Engineer: The target is tRNA threonylcarbamoyladenosine biosynthesis protein TsaE, from unclassified Rickettsiales: MNIINYYNIWIIYKKMKDEFKIYLPSLDVTKNFASKLAKISNKSLFISLRGKLGSGKTTFSRFFINSLSNKKIKVSSPTFPLVNIYEMSSVTIWHYDLYRLKKKSEVYALDFDIALNDIVLVEWPEIIESILPTNRIDIKFDEDKDSNLFMEIKILGNEEMKGYFGLNE

The starting antibody Fv, numbered sequentially along each chain, is: VH: EVKLEESGGGLVQPGGSLKLSCAASGFTLNDYTMSWVRQTPDKRLELVAATDELLKETYYPDSVKGRFTISRDRAKNTLYLQMSSLKSEDTAMYYCTRLSNQGPSGFDYWGQGTLVTVSA VL: DIVMTQSQKFMSTSVGDRVTVTCKASQNIRTFFAWYQQKPGQSPKGLIYSASNRFSGVPDRFIGSGSGTDFTLTISNVQSGDLAEYFCQQYRSNPATFGAGTKLELK

Predicted complex (target, then binder):
Amino acid sequence: MNIINYYNIWIIYKKMKDEFKIYLPSLDVTKNFASKLAKISNKSLFISLRGKLGSGKTTFSRFFINSLSNKKIKVSSPTFPLVNIYEMSSVTIWHYDLYRLKKKSEVYALDFDIALNDIVLVEWPEIIESILPTNRIDIKFDEDKDSNLFMEIKILGNEEMKGYFGLNE
Amino acid sequence: EVKLEESGGGLVQPGGSLKLSCAASGFTLNDYTMSWVRQTPDKRLELVAATDELLKETYYPDSVKGRFTISRDRAKNTLYLQMSSLKSEDTAMYYCTRLSNQGPSGFDYWGQGTLVTVSA
Amino acid sequence: DIVMTQSQKFMSTSVGDRVTVTCKASQNIRTFFAWYQQKPGQSPKGLIYSASNRFSGVPDRFIGSGSGTDFTLTISNVQSGDLAEYFCQQYRSNPATFGAGTKLELK
Repeated sequence: MNIINYYNIWIIYKKMKDEFKIYLPSLDVTKNFASKLAKISNKSLFISLRGKLGSGKTTFSRFFINSLSNKKIKVSSPTFPLVNIYEMSSVTIWHYDLYRLKKKSEVYALDFDIALNDIVLVEWPEIIESILPTNRIDIKFDEDKDSNLFMEIKILGNEEMKGYFGLNE
Repeated sequence: EVKLEESGGGLVQPGGSLKLSCAASGFTLNDYTMSWVRQTPDKRLELVAATDELLKETYYPDSVKGRFTISRDRAKNTLYLQMSSLKSEDTAMYYCTRLSNQGPSGFDYWGQGTLVTVSA
Repeated sequence: DIVMTQSQKFMSTSVGDRVTVTCKASQNIRTFFAWYQQKPGQSPKGLIYSASNRFSGVPDRFIGSGSGTDFTLTISNVQSGDLAEYFCQQYRSNPATFGAGTKLELK
């Protein structure tokens, strides 16, 4: 028996062998993808989240974190503390927002090197671009010319993840 | 040239089963969201199944959930719709459709359709 | 489910005329909206996607417009081959839903 999905699946754009684009007509699509990505993750995974203020980065992070929790967690934006840490039964999730970070080196005071052993979600990663791990997922929230919101997903390194999405067929 | 050709329709009694086929050519079926859309005798159009290999997703509306199963055969580049527990309201022309993958769009290709008649 | 309403079931026109077909969504669907043409005895064919973009091969006399809840298809310089049934569709939310159709006929 096939599992019946309750969300939109018809707005998908496959661009290249290591990247694809998902249009977001509603938050249900964001939730479904974030949850799917979280459930196929291991003890460590690095996700960068790019896009304009209010584009969906924190909303994505909220869906991702809650899909791995046994109970509903209030996921606040880490804009002011710069990082919030979520300890689950078998994984730890580090949720960074680096919008207010002044220097790249300050990220180490937020235990960035330790976080790389766990699941990391980084909003506004641009200031630390040069130290992002080569094995990671980049998600960019953007709009096309008709103001249709989408996520552009690039999978860097992680061949098992590419295989799951059929990108290395 | 993109082409979708449906087959397998026919006359069936209520409670019966049919399996519809849609042979795709000119594109790789697994690169697209594929769907079945039916048109009832009053000309109304209804999505009855959709599937996407990239996301491993399948969708059915409540009217057919549990009775219809969409599937693919990669080697034959063919889409299927297994229909069971058929009812008179399932009488329709069944179209195989492809969703464009060039942005947020509707169904860019439709087959010729195959007629399913459910009658006692 | 999002209900798509085409209030005119039939519309009469003449070759060379300009005609406007309307469709209303029961809730905001932004531009996740399409128009399809179905000629007698044929399957539907895509005309317009994203409310205003023509599918490949569609003549520029077919003009889609609208966003939110109110949508129109304008056909300028109607040809005899344009005498068909026109269906609107939303694809913002599952299930995708269609209007009941508007049949364009000769006067």

Where is the site?

Analyst: It spans target Tyr7 to Lys15, with Phe20, Tyr23, Lys36, Asp144 to Asn148 and the C-terminal tail. All structures and binding outcomes here are computed, not measured.

Engineer: What do heavy-chain p.Thr33Trp and p.Ser100Tyr do?

Analyst: Thr33 packs on target Ile9 and hydrogen-bonds to its backbone; Ser100 grazes target Ile12. The variant is expected to be a much weaker binder. It has no reliable pose, but two large rings may crowd the interface.

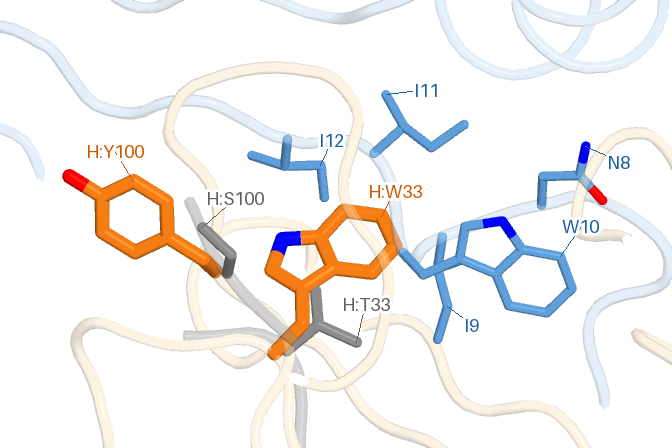
Heavy-chain p.Thr33Trp and p.Ser100Tyr, overlaid on the earlier pose near target Ile9 and Ile12, with old side chains gray, new ones orange and target residues blue. Dashes in these pictures mark polar contacts in a single prediction; some don't hold up in repeat predictions, and the text doesn't count them.

Engineer: And heavy-chain p.Ala50Tyr with p.Thr58Ser?

Analyst: Ala50 rests against target Ile9, while Thr58 brushes Ile4 and Asn5. The pair is predicted to impair binding. Placement is uncertain; tyrosine may not fit where alanine does.

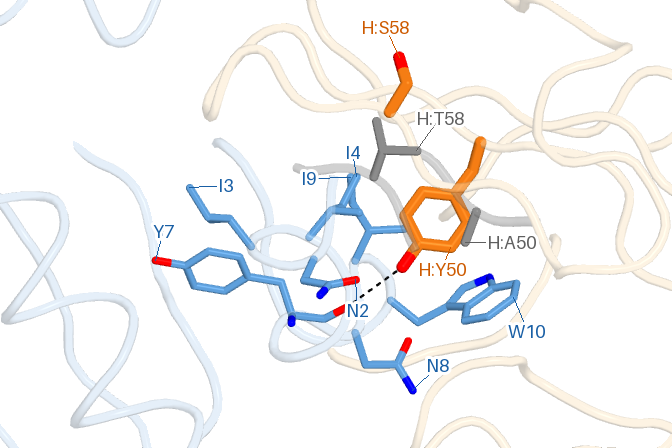
Heavy-chain p.Ala50Tyr and p.Thr58Ser near target Ile4 and Ile9.

Engineer: How about light-chain p.Phe32Ser and p.Ser93Arg?

Analyst: Phe32 lies against target Ile11, Pro25 and Asn148; Ser93 hardly reaches Asn8 and Trp10. A weaker binder is expected. No dependable pose emerges, though losing the ring plausibly costs packing.

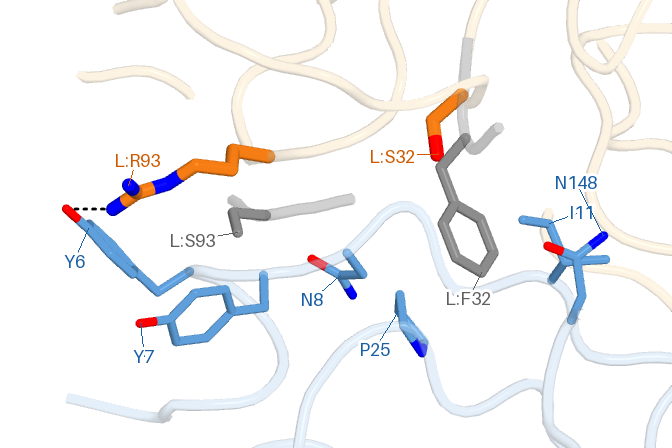
Light-chain p.Phe32Ser and p.Ser93Arg near target Asn8, Ile11 and Pro25.

Engineer: What about heavy-chain p.Thr33Pro with light-chain p.Thr31Ile?

Analyst: These threonines hydrogen-bond to the target's Ile9 backbone and Asn148, respectively. Replacing both is predicted to impair binding severely. The pose is unresolved, but neither new side chain can hydrogen-bond, which may matter.

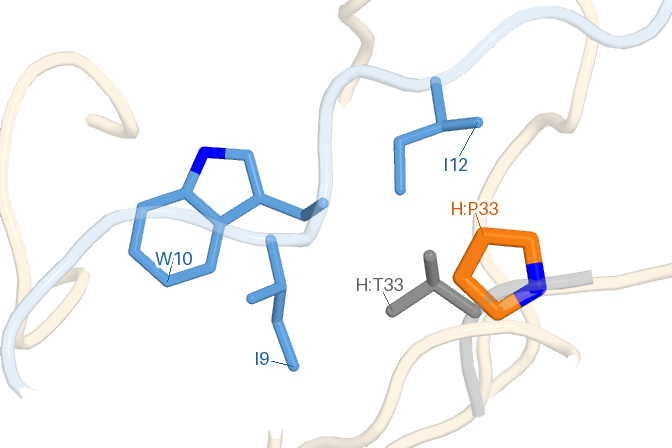
Heavy-chain p.Thr33Pro, overlaid on the earlier pose near target Ile9 and Trp10.

Engineer: And heavy-chain p.Asp31Glu with p.Leu54Phe?

Analyst: Asp31 forms a salt bridge with target Lys14, and Leu54 packs on Phe20 and Phe165. This variant is expected to be a far weaker binder, with no trustworthy pose. Both substitutions keep the chemistry but add size, so the fit may be tight.

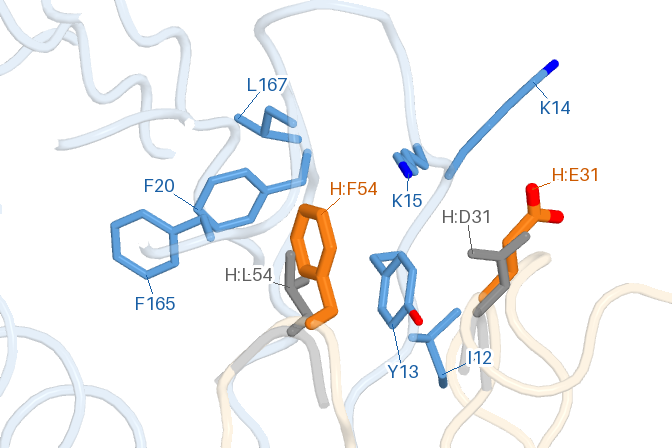
Heavy-chain p.Asp31Glu and p.Leu54Phe near target Lys14, Phe20 and Phe165.

Engineer: What follows from heavy-chain p.Ala50Leu and light-chain p.Arg30Tyr?

Analyst: Ala50 meets target Ile9; Arg30 skims Ser147 to Leu149. Together the substitutions are predicted to impair binding greatly. The pose is uncertain. Both enlargements of Ala50 accompany losses, suggesting little room, though neither comes alone.

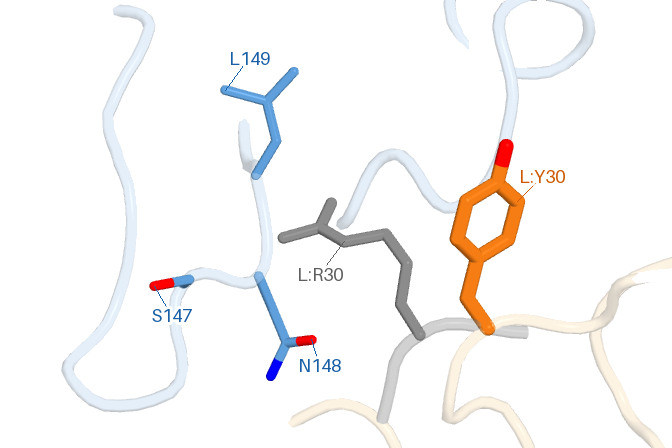
Light-chain p.Arg30Tyr near target Ser147, Asn148 and Leu149.

Engineer: How do heavy-chain p.Tyr59Val and light-chain p.Phe32Arg fare?

Analyst: Tyr59 only grazes target Asn5, whereas Phe32 covers Ile11, Pro25 and Asn148. A much weaker binder is expected, without a settled pose. Arginine, like serine, may be too polar to replace that ring.

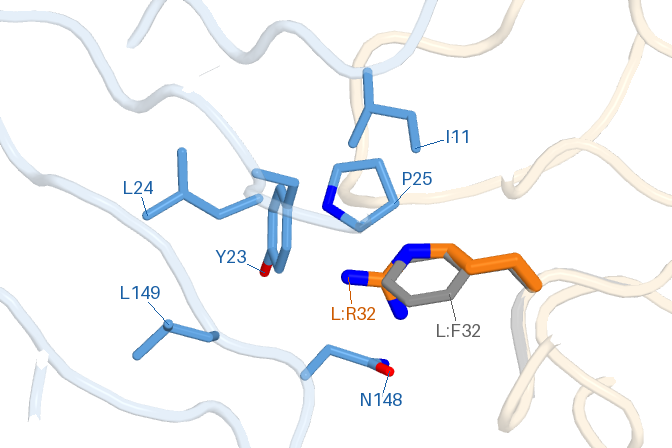
Light-chain p.Phe32Arg, overlaid on the earlier pose near target Ile11, Pro25 and Asn148.

Engineer: And heavy-chain p.Glu57Ile with p.Tyr59Leu?

Analyst: Glu57 packs on target Ile9 and forms a salt bridge with Lys36; Tyr59 brushes Asn5. The combination is predicted to impair binding sharply. Its contacts cannot be assigned, but a nonpolar group may sit poorly beside that lysine.

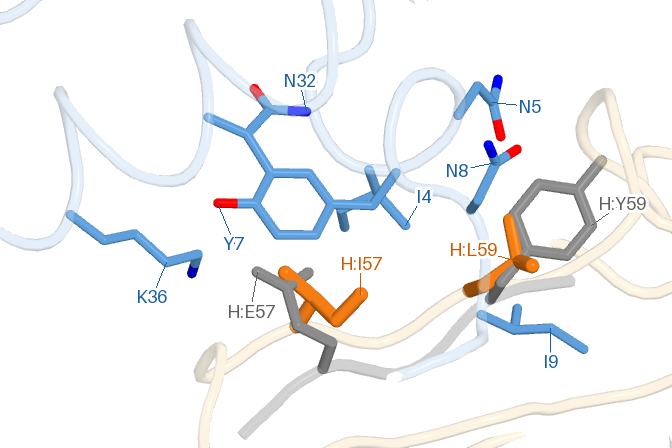
Heavy-chain p.Glu57Ile and p.Tyr59Leu near target Asn5, Ile9 and Lys36.

Engineer: What about heavy-chain p.Glu57Leu with light-chain p.Arg92Asn?

Analyst: Glu57 has those same partners. Arg92 packs on target Pro25 and hydrogen-bonds to its backbone, while its own backbone bonds to Asn8. The variant is expected to be a far weaker binder. No clear pose results, though the nonpolar replacement at 57 is again a suspect.

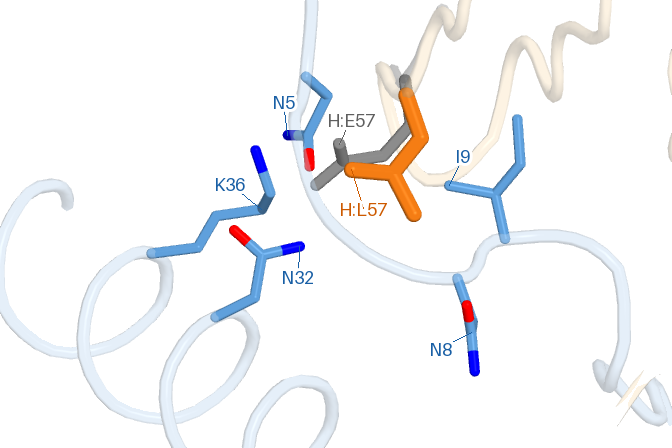
Heavy-chain p.Glu57Leu, overlaid on the earlier pose near target Ile9 and Lys36.

Engineer: What do heavy-chain p.Glu53Val and light-chain p.Tyr91Leu do?

Analyst: Glu53 has no lasting contact. Tyr91 packs on target Trp10 and Ile11, and its backbone hydrogen-bonds to Trp10. The pair is predicted to improve binding and becomes the running best. Val53 packs on target Ile12 and Lys14, while Leu91 keeps only the Trp10 packing. Heavy-chain Leu54, Leu99 and Phe107 gain target Leu167, Tyr13 and Trp10, respectively, although heavy-chain Leu55 loses Phe33 and Lys36. Broader nonpolar contact probably outweighs the losses.

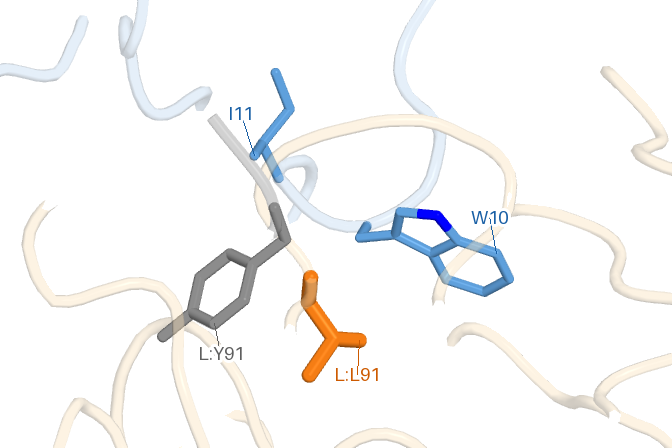
Light-chain p.Tyr91Leu near target Trp10 and Ile11.

Engineer: On that background, what about heavy-chain p.Asp52Leu and p.Ser105Gly?

Analyst: Asp52 lies against target Ile9, and Ser105 just reaches Tyr13. This is expected to be a much stronger binder, and both substitutions enter the running best. Leu52 packs on target Ile9 and Ile12, and the Gly105 backbone hydrogen-bonds to Tyr13. Heavy-chain Leu55 gains target Phe20 and a backbone-to-backbone bond with Phe165; Val53 trades Lys14 for Gly166. Removing a charge from a nonpolar patch may help, as may glycine's flexibility.

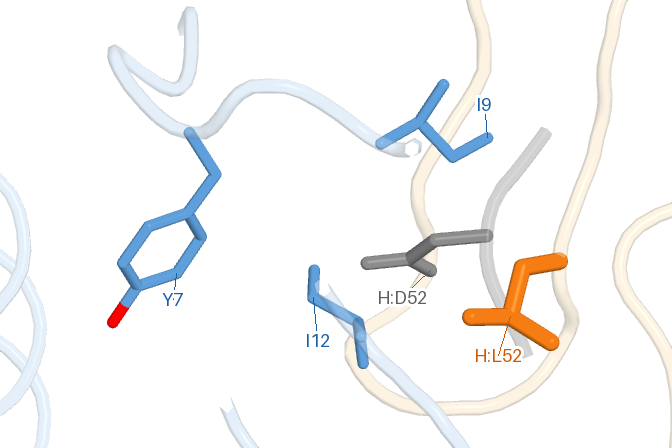
Heavy-chain p.Asp52Leu near target Tyr7, Ile9 and Ile12.

Engineer: And light-chain p.Asn53Tyr with p.Ala96Leu?

Analyst: Asn53 hydrogen-bonds to target Lys145 and Asp146; Ala96 packs on Trp10. The changes are predicted to impair binding heavily. Tyr53 packs on both loop residues but bonds only to Asp146, and Leu96 has no steady contact. Several heavy-chain contacts also slip. Leucine may be too large beside Trp10, though the tyrosine could share responsibility.

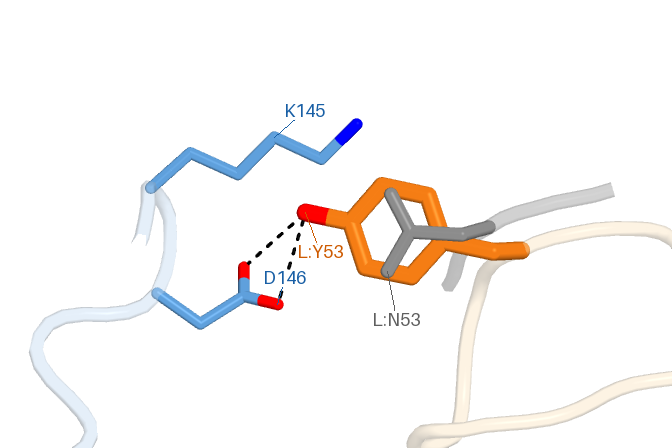
Light-chain p.Asn53Tyr near target Lys145 and Asp146.

Engineer: How about heavy-chain p.Thr51Ser and p.Leu52Ser?

Analyst: Thr51 grazes target Ile9; Leu52 packs on Ile9 and Ile12. Predicted binding is about unchanged, so the running best stays. Ser51 still grazes Ile9, Ser52 retains only Ile9, and heavy-chain Leu54 picks up target Tyr13. The earlier gain may therefore owe more to removing aspartate, or to Gly105, than to leucine's bulk.

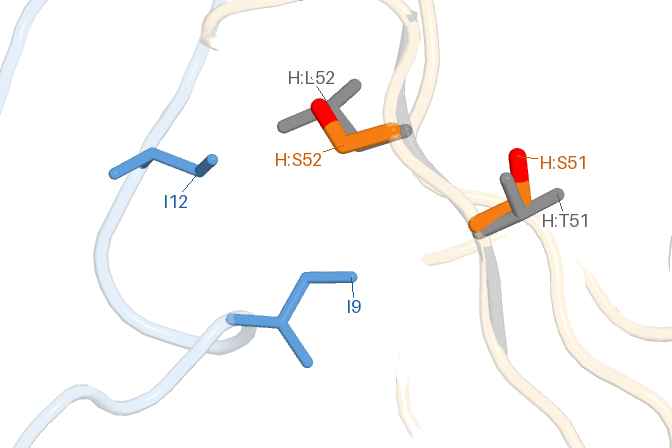
Heavy-chain p.Thr51Ser and p.Leu52Ser near target Ile9 and Ile12.

Engineer: What happens with light-chain p.Leu91Phe and p.Arg92Asn?

Analyst: Leu91 packs on target Trp10, and Arg92 engages Asn8 and Pro25. A stronger binder is expected, and the running best takes both. Phe91 packs on Trp10; Asn92 keeps the backbone bond to Asn8 but releases Pro25, as does light-chain Phe32. Heavy-chain Arg74 gains a hydrogen bond to the target Asn168 backbone. A ring may suit Trp10 better, though the contacts alone don't explain the gain. Asn92 is tolerated here, which points toward Leu57 in the earlier pairing.

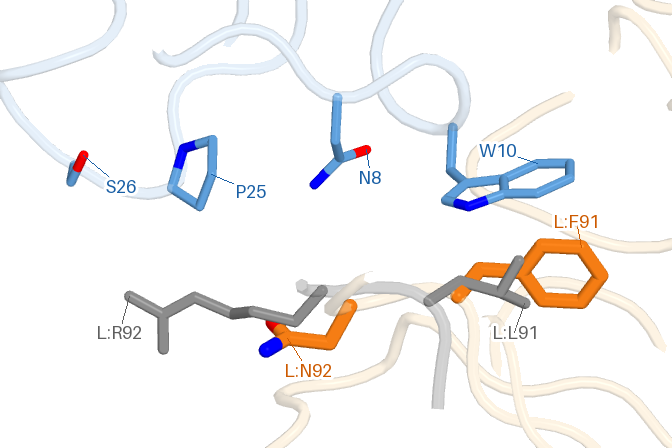
Light-chain p.Leu91Phe and p.Arg92Asn near target Asn8, Trp10 and Pro25.

Engineer: And heavy-chain p.Leu54Ala with p.Leu99Ala?

Analyst: Leu54 sits among target Ile12, Lys14, Phe20, Phe165 and Leu167; Leu99 packs on Trp10 and Tyr13. Shortening both is predicted to impair binding drastically. Ala54 keeps only Phe20, Ala99 has no stable partner, and the pose shifts. The leucines likely anchor the interface, although their contributions cannot be separated.

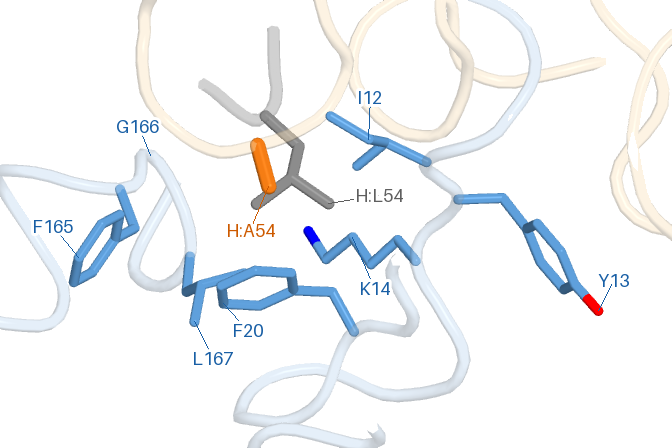
Heavy-chain p.Leu54Ala near target Ile12, Phe20, Phe165 and Leu167.

Engineer: What about heavy-chain p.Leu55Met and p.Glu57Ser?

Analyst: Leu55 packs on target Tyr7, Ile12 and Phe165, with a backbone bond to the last; Glu57 now packs on Ile9 and Ile12. Binding is expected to stay much the same, and neither substitution is kept. Met55 trades Tyr7 for Ile4, Phe20, Ile22 and Phe33. Ser57 keeps only Ile9, and heavy-chain Arg74 loses target Asn168 and Glu169. Gains and losses may cancel, and a charge at 57 appears dispensable here.

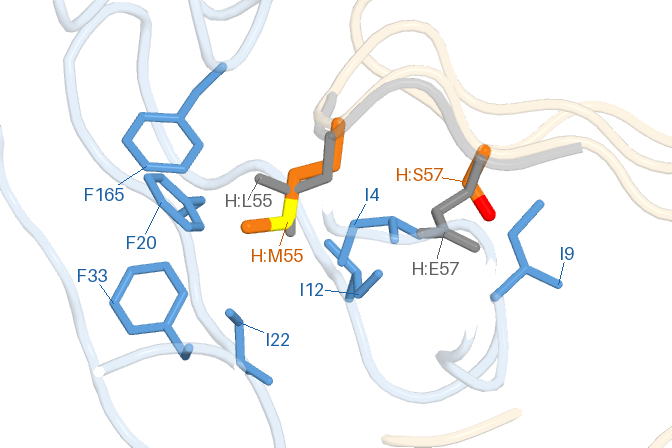
Heavy-chain p.Leu55Met and p.Glu57Ser near target Ile9, Ile12, Phe20 and Phe165.

Engineer: Which design is best overall?

Analyst: It carries heavy-chain p.Asp52Leu, p.Glu53Val and p.Ser105Gly, with light-chain p.Tyr91Phe and p.Arg92Asn, and is expected to be a much stronger binder than the start: VH: EVKLEESGGGLVQPGGSLKLSCAASGFTLNDYTMSWVRQTPDKRLELVAATLVLLKETYYPDSVKGRFTISRDRAKNTLYLQMSSLKSEDTAMYYCTRLSNQGPGGFDYWGQGTLVTVSA VL: DIVMTQSQKFMSTSVGDRVTVTCKASQNIRTFFAWYQQKPGQSPKGLIYSASNRFSGVPDRFIGSGSGTDFTLTISNVQSGDLAEYFCQQFNSNPATFGAGTKLELK

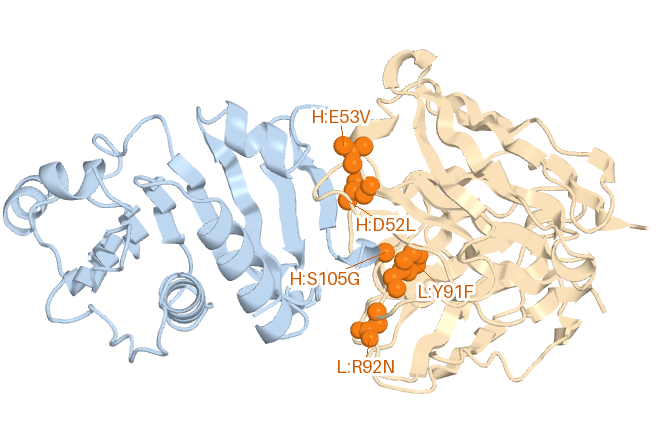
The final complex, with the target pale blue, the binder pale orange and side chains that differ from the start as orange spheres.

Engineer: So what does this target want?

Analyst: The predictions favor nonpolar packing around target Ile9, Trp10, Ile12 and Phe165. That means leucines at heavy-chain 54 and 99, leucine or methionine at 55, valine at 53 and an uncharged residue at 52, plus phenylalanines at light-chain 32 and 91. Heavy-chain Thr33 and Ala50 and light-chain Ala96 appear best kept small.

Around that core, the predictions favor polar partners: heavy-chain Asp31 for target Lys14, the heavy-chain Gly105 backbone for Tyr13, light-chain Thr31 for Asn148, and light-chain Asn53 for Lys145 and Asp146. They disfavor crowding Ile9 or Trp10, trimming the anchoring leucines, polar replacements for light-chain Phe32, and branched nonpolar residues at heavy-chain 57. Because every substitution comes paired, each single-position preference remains an inference.